# Side-chain preferences of an antibody against a DUF2922 protein

The target was a small DUF2922 domain-containing protein from Bacillaceae. Its site combined a helical surface with neighbouring strands and loops, presenting both hydrophobic and polar side chains.

Target sequence: MTKRLELIFENEMGGNVTLTLDNPVYPANPVVISSAMDSIVAQNVFTSTGGEIKAKKAARIVDRTVEVIDI

Starting antibody Fv: VH: EVQLVQSGAEVKKPGASVKVSCKASGYTGPLAWYHWVRQAPGQGLEWIGYIFTYLGLITYARKFQGRVTMTADTSTSTVYMELSSLRSEDTAVYYCARVSEEGAEPEYYWGQGTLVTVSS VL: DVQVTQSPSSLSASVGDRVTITCRSSQSLLYSKGKNFLSWYLHKPGKAPQLLIYEASNRASGVPDRFSGSGSGTDFTLTISSLQPEDFATYYCQQTDYTPYTFGQGTKVEIK

Folding the sequences together gives this model.
């Protein structure tokens, strides 16, 4: 079972920029995640084809499970 | 008030690896950015990379990509930088720096530096 | 990578002199919100670097007001209005807009 954290930001042109992180701290603390995204915006650590990161937009945990069917 | 204490000086042979630690003491919030910077003898400052410890977000300068690994142990408030395949030109003082987002303005704290000498 | 180049590489000065150091970036460091991601550091042998100026013009906490930063875009200046004995050091600019966060080659300020 592999969890991924997706942090979704908006760039200057309104496009989405998604930062994907494997094996995140879980369960995710939404207050701390939101503050972490603010820090990422403040540090200007990413650029995109639509410009610099303007704002945080969303965060989500993506969890994929596989059930093997014995045939 | 945060203090950063780095591990002691090291002497290594070419081809070896070195792992430098940087321990933060005092109040350390979870949203810390740790940078590594080095200075070789007679040279200027050189940025190696950063780690954002809460998320494990890491970026290395391209020059060090493939040879540097940054890790953190949040239970001990310690970050590590490991540099492999050492060469004589890796002889330098290695600094860690912590950017703090506590208070109204960002604060920078620096470790005391770690001399790494690579000699045959 | 963004290159930053300092001028001069070294200078000799006396206590009380006005000192000016320039830093030129190969790309604009002006962020869309009007901030310039350019910092100035002082570094003495055997000591950790000391932040003097952040965002091109803001003095760091505890830094004397004889230090000032100016400039925008690609051209930046550090000025020491009246050099003091403790100011003999090597000064670095660093861009923090695009990784890798590159330093200038340094400007050594020596006693005349």
């Amino acid at each position: 079972m592999t969890k991924r954290l997706e942090l979704i930001f908006e760039n200057e042109m309104g496009g989405n920029v998604t930062l994907t992180l494997d094996n995140p701290v879980y369960p995710a603390n939404p207050v701390v995640i939101s503050s972490a995204m603010d820090s990422i915006v403040a540090q200007n650590v990413f650029t995109s084809t639509g410009g610099e990161i303007k704002a945080k937009k969303a965060a989500r945990i993506v969890d994929r499970t596989v059930e093997v069917i014995d045939i | 008030e945060v203090q950063l204490v780095q591990s002691g000086a090291e002497v290594k042979k070419p081809g070896a690896s070195v792992k430098v630690s940087c321990k933060a003491s005092g109040y350390t919030g979870p949203l810390a950015w740790y940078h590594w910077v080095r200075q070789a003898p007679g040279q200027g400052l050189e940025w190696i990379g950063y780690i954002f410890t809460y998320l494990g977000l890491i970026t290395y300068a391209r020059k060090f990509q493939g040879r540097v690994t940054m890790t953190a142990d949040t239970s001990t408030s310690t970050v590590y930088m490991e540099l492999s395949s050492l060469r004589s030109e890796d002889t330098a003082v290695y600094y860690c720096a912590r950017v703090s987002e506590e208070g109204a303005e960002p604060e920078y704290y620096w470790g005391q530096g770690t001399l790494v000498t690579v000699s045959s | 990578d963004v290159q930053v180049t300092q001028s001069p590489s070294s200078l000799s000065a006396s206590v009380g002199d006005r000192v000016t150091i320039t830093c030129r970036s190969s790309q604009s460091l002006l962020y869309s919100k009007g901030k310039n991601f350019l910092s100035w550091y002082l570094h003495k042998p055997g000591k950790a670097p000391q932040l003097l100026i952040y965002e091109a013009s803001n003095r760091a906490s505890g830094v004397p007001d004889r230090f000032s930063g100016s400039g925008s875009g690609t051209d930046f200046t550090l000025t020491i209005s009246s050099l003091q004995p403790e100011d003999f050091a090597t000064y670095y600019c660093q861009q923090t807009d695009y990784t890798p966060y590159t330093f200038g080659q340094g400007t050594k300020v020596e006693i005349k």

Antibody residues carry the prefix H: (heavy chain) or L: (light chain), and target residues carry none; numbering is sequential along each chain. Initially, the heavy chain covered the helical surface from Val32 to Gln43, together with Leu19, Leu21 and Val45, while the light chain met loop residues including Glu12, Asn44 and Glu52.

All structures and outcomes were predicted rather than measured, and real binding may differ. Each mutant was made from, and compared with, the incumbent, the best design up to that point.

## 1. H:Tyr54 to Asp

When H:Tyr54 to Asp was set against the incumbent, its predicted binding was far inferior. The CDR-H2 tyrosine had rested on Val32 and Ala36, whereas the mutant could not be placed reliably on the target. A short, charged side chain probably suited this nonpolar surface poorly.

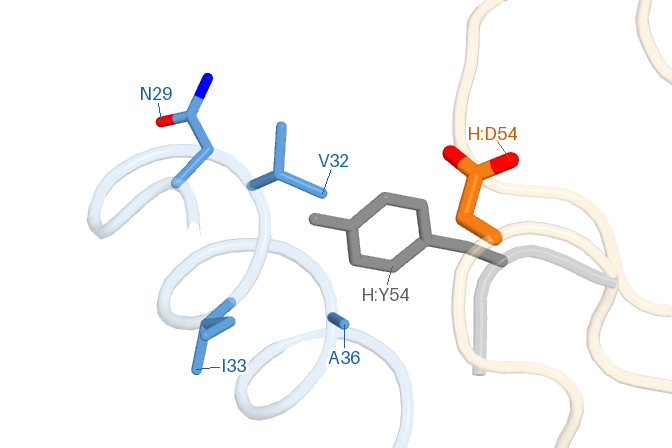
H:Tyr54 to Asp, with the old side chain gray, the new one orange, and target Asn29, Val32, Ile33 and Ala36 blue. Throughout, dashed lines are the polar contacts of just the one model drawn; some don't hold up in repeat predictions, and the text doesn't count them.

## 2. H:Leu31 to Asn

The H:Leu31 to Asn mutant was modelled as roughly an equivalent binder and was not retained. In CDR-H1, leucine had lain against Ser35 and Ala36; asparagine kept the Ala36 contact and hydrogen-bonded to the Val32 backbone. Heavy-chain packing grew elsewhere, while L:Asp97 lost its backbone bond to Asn44. Gains and losses apparently balanced.

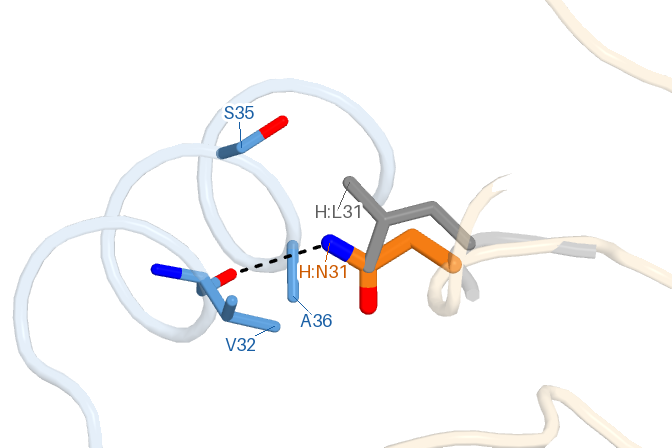
H:Leu31 to Asn beside target Val32, Ser35 and Ala36.

## 3. H:Leu55 to Lys, H:Leu57 to Ile, L:Tyr101 to His

This triple mutant was expected to bind far less tightly than the incumbent. In CDR-H2, H:Leu55 had contacted Leu21, and H:Leu57 had contacted Leu19 and Ile40; L:Tyr101 in CDR-L3 had only grazed the target. No dependable complex emerged. A charge among hydrophobic residues was a plausible cause, but the substitutions were not separated.

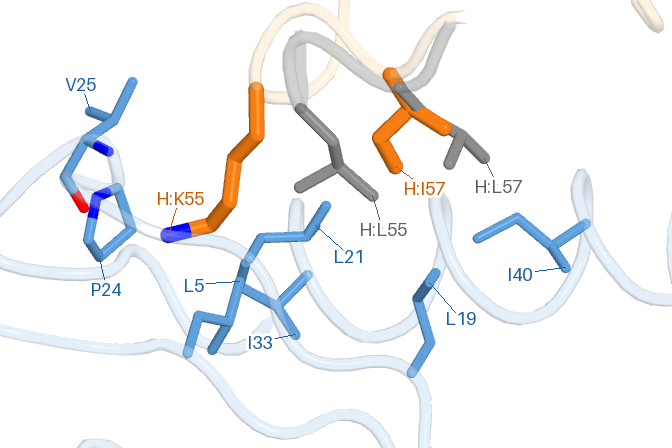
H:Leu55 to Lys and H:Leu57 to Ile, overlaid on the earlier pose near target Leu19, Leu21 and Ile40.

## 4. H:Glu101 to Pro

With H:Glu101 to Pro, computed binding was inferior. The CDR-H3 glutamate had hydrogen-bonded to Ser39. Proline's side chain cannot make that bond and may also have constrained the loop, although the mutant's position on the target remained uncertain.

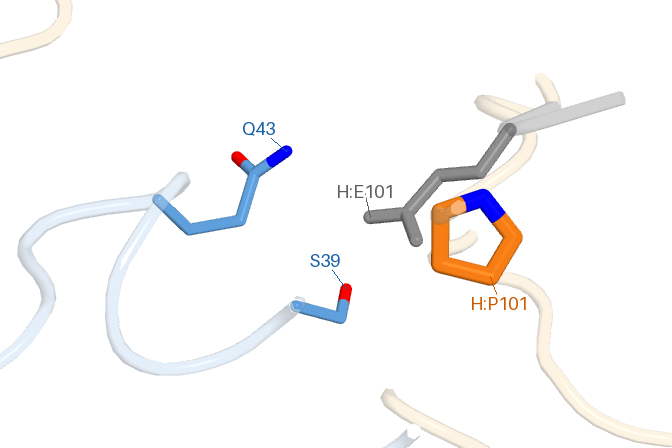
H:Glu101 to Pro near target Ser39 and Gln43.

## 5. H:Leu57 to Tyr

H:Leu57 to Tyr gave a weaker predicted binder, leaving the starting design as incumbent. Leucine had fitted against Leu19 and Ile40. The larger, rigid ring may have been hard to accommodate, but the modelled complex was too uncertain to show this.

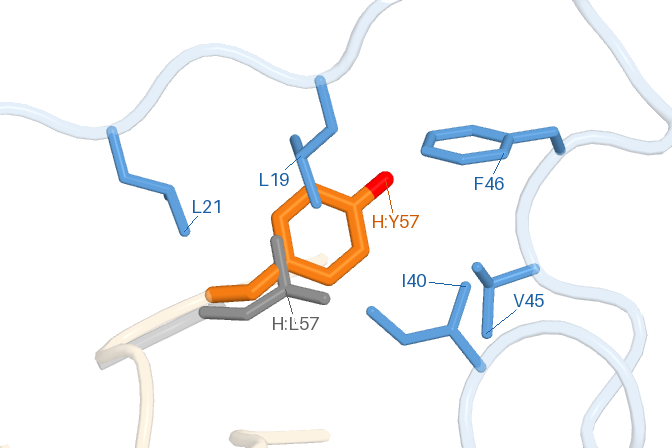
H:Leu57 to Tyr among target Leu19, Leu21, Ile40, Val45 and Phe46.

## 6. H:Val99 to Tyr, H:Glu101 to Asp, L:Asp97 to Lys

Together, these substitutions were expected to tighten binding, and the mutant became the incumbent. In CDR-H3, H:Val99 had scarcely reached Gln43, whereas tyrosine lay against it and formed a hydrogen bond. H:Asp101 preserved the bond to Ser39.

In CDR-L3, lysine replaced an aspartate that had sat near the like-charged Glu52. It formed a salt bridge with that residue, giving up the side-chain bond to Asn44 but keeping the backbone one. Elsewhere, L:Lys35 gained a bond to the Ala42 backbone. Both charge matching and fuller contact with Gln43 may have helped, though neither was tested alone.

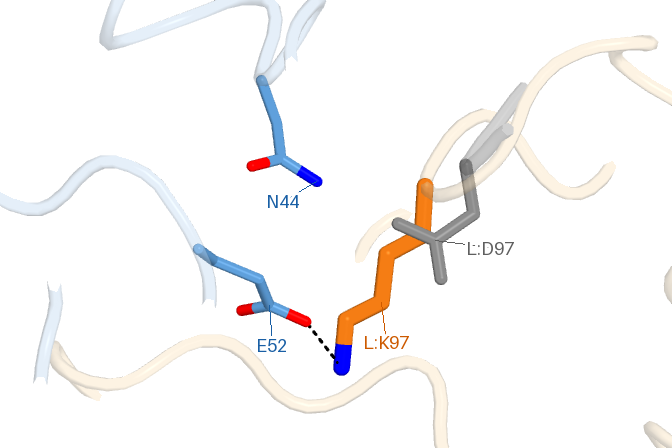
L:Asp97 to Lys beside target Asn44 and Glu52.

## 7. H:Trp33 to Tyr, L:Tyr101 to Ala

Set against the new incumbent, this pair showed inferior predicted binding. The CDR-H1 tryptophan had hydrogen-bonded to Ser39 and covered Ser39, Ile40, Gln43 and Val45. Tyrosine kept most of this and added a bond to the Ser39 backbone, but lost Ile40, as did H:Leu57. Alanine removed the faint contacts of L:Tyr101 with Gln43 and Val45. Reduced packing, from either substitution, may have outweighed the extra bond.

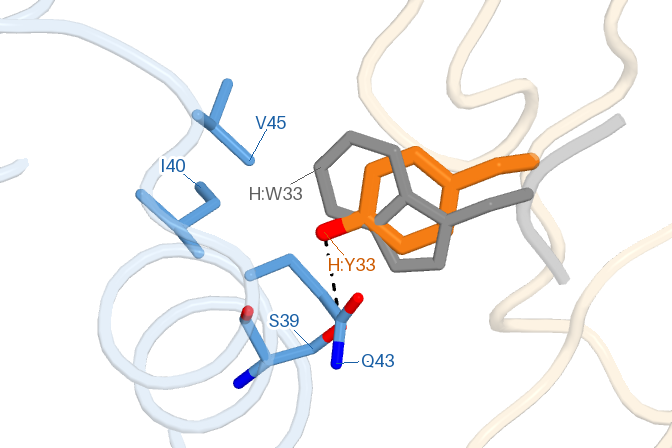
H:Trp33 to Tyr with target Ser39, Ile40, Gln43 and Val45.

## 8. L:Lys97 to Arg, L:Tyr98 to Arg

The double arginine mutant was computed to be a comparable binder, and the incumbent stood. L:Arg97 kept the Glu52 salt bridge but lost the backbone bond to Asn44. L:Arg98 exchanged tyrosine's Thr47 contact and Glu52 hydrogen bond for another salt bridge to Glu52. Further positive charge seemed to offer no net benefit.

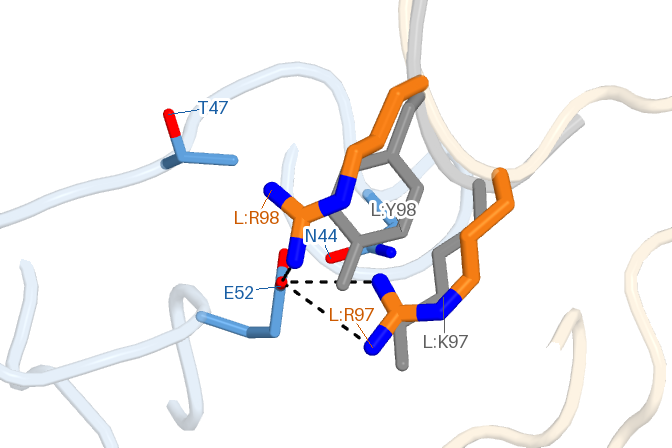
L:Lys97 to Arg and L:Tyr98 to Arg near target Asn44, Thr47 and Glu52.

## 9. H:Tyr54 to Leu

The H:Tyr54 to Leu mutant was expected to bind less tightly than the incumbent. Tyrosine had pressed against Val32, whereas leucine merely brushed Val32 and Ala36. Hydrogen bonds from H:Tyr99 to Gln43 and from L:Lys35 to Ala42 also disappeared. Hydrophobicity alone seemed insufficient without the ring's reach.

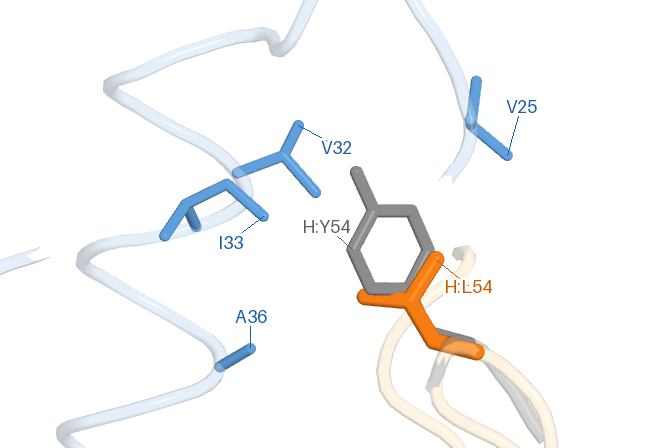
H:Tyr54 to Leu beside target Val25, Val32, Ile33 and Ala36.

## 10. H:Ala104 to Glu, L:Tyr31 to Ser

Predicted binding of this mutant was superior, and both substitutions were carried forward. In CDR-L1, tyrosine had leaned on Glu52 and bonded to the Ile53 backbone; serine only skimmed Glu52. Nearby L:Lys33, however, now lay against Lys54 and bonded to its backbone, while L:Lys97 lost its bond to Asn44. Neither H:Ala104 nor its replacement in CDR-H3 contacted the target consistently. The smaller serine may have let its loop settle differently, but an indirect effect of the glutamate could not be excluded.

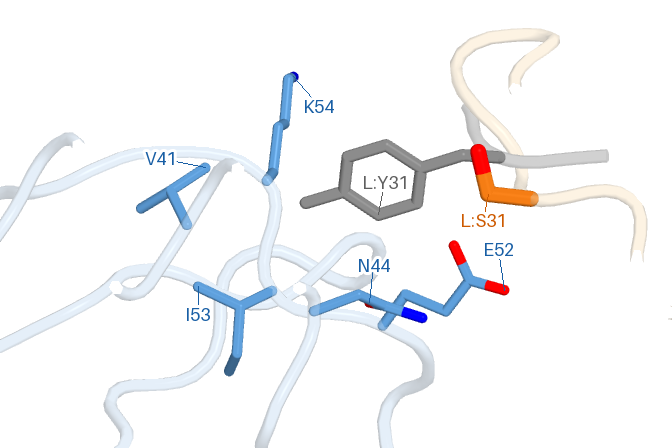
L:Tyr31 to Ser near target Asn44, Glu52, Ile53 and Lys54.

## 11. H:Tyr54 to Asp

Repeated in this background, H:Tyr54 to Asp gave a far weaker predicted binder. Tyrosine had covered Val32 and Ile33, while aspartate made no lasting target contact. H:Leu55 also lost contact with Leu7, and L:Lys35 its bond to Ala42. This reinforced the inference that the patch favored a large, uncharged ring.

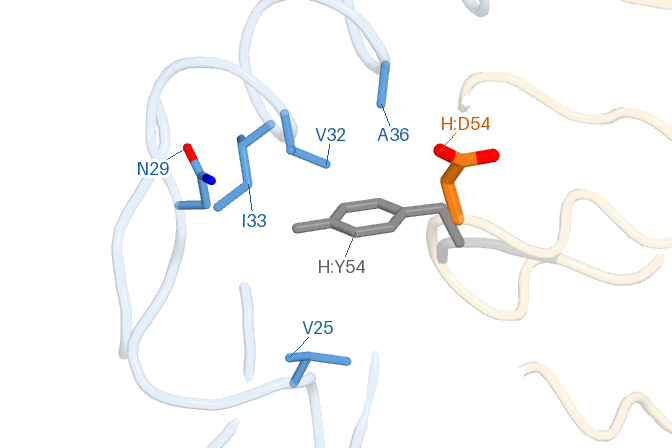
H:Tyr54 to Asp with target Val25, Asn29, Val32, Ile33 and Ala36.

## 12. H:Glu104 to Pro, L:Lys33 to Leu

This mutant was expected to bind about as well as the incumbent and was not adopted. Proline, like glutamate, had no persistent partner on the target. Leucine kept lysine's packing against Lys54 without the backbone bond, and L:Ser32 traded its hydrogen bond to Glu12 for simple contact. Those bonds appeared dispensable here.

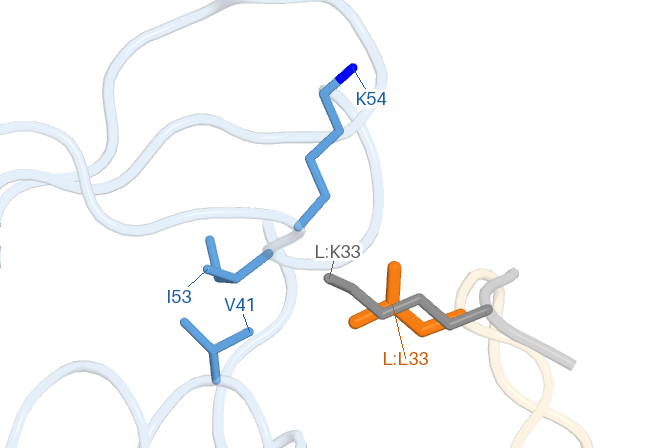
L:Lys33 to Leu beside target Val41, Ile53 and Lys54.

## 13. H:Phe52 to Leu

With H:Phe52 to Leu, modelled binding was superior, making this mutant the incumbent. The CDR-H2 phenylalanine had touched Ala36 and Ile40. Leucine retained only Ile40, but H:Tyr54 gained a hydrogen bond to the Asn29 backbone. Less bulk may have allowed the neighbouring tyrosine to seat better.

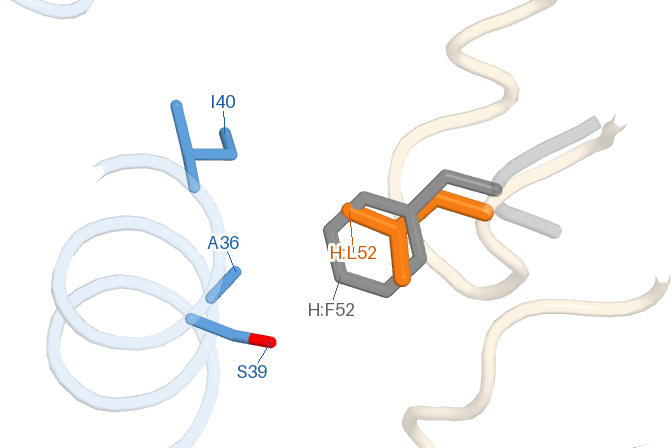
H:Phe52 to Leu near target Ala36, Ser39 and Ile40.

## 14. H:Trp33 to Gln, H:Leu52 to Val, L:Ser31 to His

This combination produced a far weaker predicted binder, with no trustworthy placement on the target. H:Trp33 had engaged Ser39, Ile40, Gln43 and Val45, H:Leu52 had met Ile40, and L:Ser31 had lightly touched Asn44 and Glu52. Shrinking both heavy-chain residues plausibly uncovered Ile40, although histidine could also have contributed.

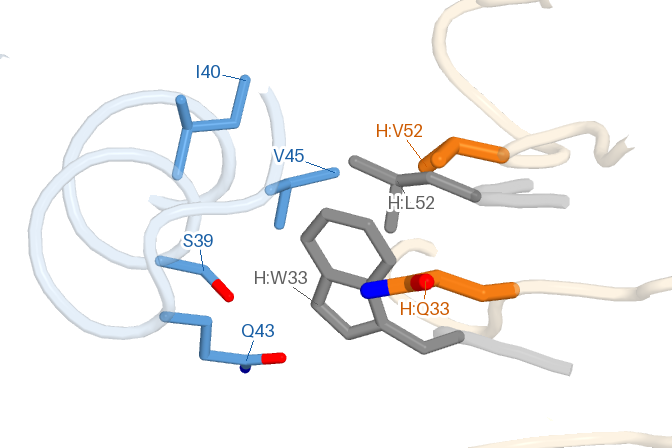
H:Trp33 to Gln and H:Leu52 to Val with target Ser39, Ile40, Gln43 and Val45.

## 15. H:Leu52 to Phe, L:Ser32 to Ile, L:Thr99 to Asp

This mutant was expected to bind less tightly than the incumbent. Phenylalanine regained Ala36, but H:Tyr54 lost its Asn29 bond and Val25 contact. Isoleucine replaced serine's side-chain bonds to Glu12 and Glu52 with packing against them and Lys54. Neither L:Thr99 nor its replacement made steady contact. Reversing H:Phe52 to Leu probably explained some of the loss; the other contributions were unresolved.

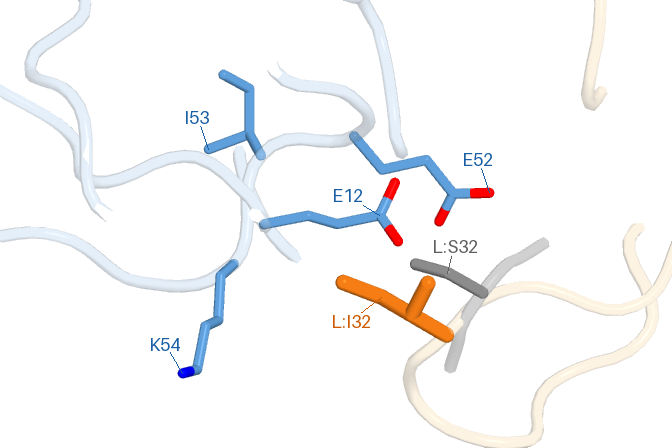
L:Ser32 to Ile among target Glu12, Glu52, Ile53 and Lys54.

## The resulting design and the target's preferences

Mutant 13 was the best overall, with predicted binding far stronger than that of the start. It carried H:Phe52 to Leu, H:Val99 to Tyr, H:Glu101 to Asp, H:Ala104 to Glu, L:Tyr31 to Ser and L:Asp97 to Lys.

Final antibody Fv: VH: EVQLVQSGAEVKKPGASVKVSCKASGYTGPLAWYHWVRQAPGQGLEWIGYILTYLGLITYARKFQGRVTMTADTSTSTVYMELSSLRSEDTAVYYCARYSDEGEEPEYYWGQGTLVTVSS VL: DVQVTQSPSSLSASVGDRVTITCRSSQSLLSSKGKNFLSWYLHKPGKAPQLLIYEASNRASGVPDRFSGSGSGTDFTLTISSLQPEDFATYYCQQTKYTPYTFGQGTKVEIK

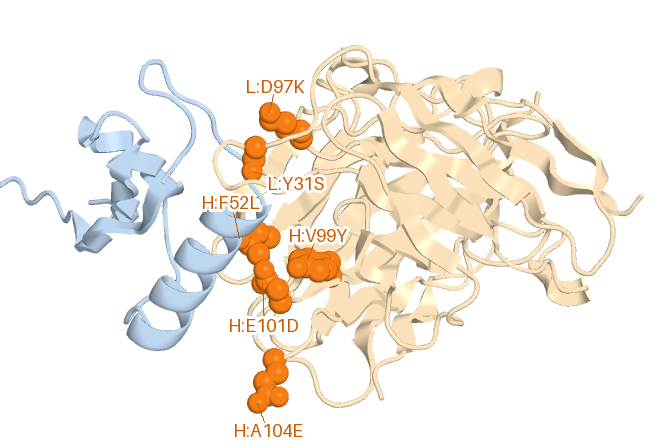
The final complex, with the target pale blue, the antibody pale orange and side chains differing from the start as orange spheres.

The predictions favored hydrophobic side chains of well-matched size on the heavy chain. Large rings suited H:Trp33, beside Ser39 and Ile40, and H:Tyr54, over Val25, Val32 and Ile33. Around Ile40, by contrast, H:Leu52 and H:Leu57 each outperformed an aromatic alternative, while H:Leu55 covered Leu21.

At the polar positions, they favored hydrogen-bonding partners and complementary charge: H:Tyr99 for Gln43, an acid such as H:Asp101 for Ser39, L:Ser32 for Glu12 and Glu52, and a cation such as L:Lys97 for Glu52. These preferences rested mostly on combined substitutions and were less certain.

The predictions argued against replacing H:Tyr54 with a smaller residue, especially aspartate, against added bulk at H:Leu52 or H:Leu57, and against proline in place of the acid facing Ser39. More tentatively, they disfavored shrinking H:Trp33, putting a charge at H:Leu55, or leaving an acid opposite Glu52.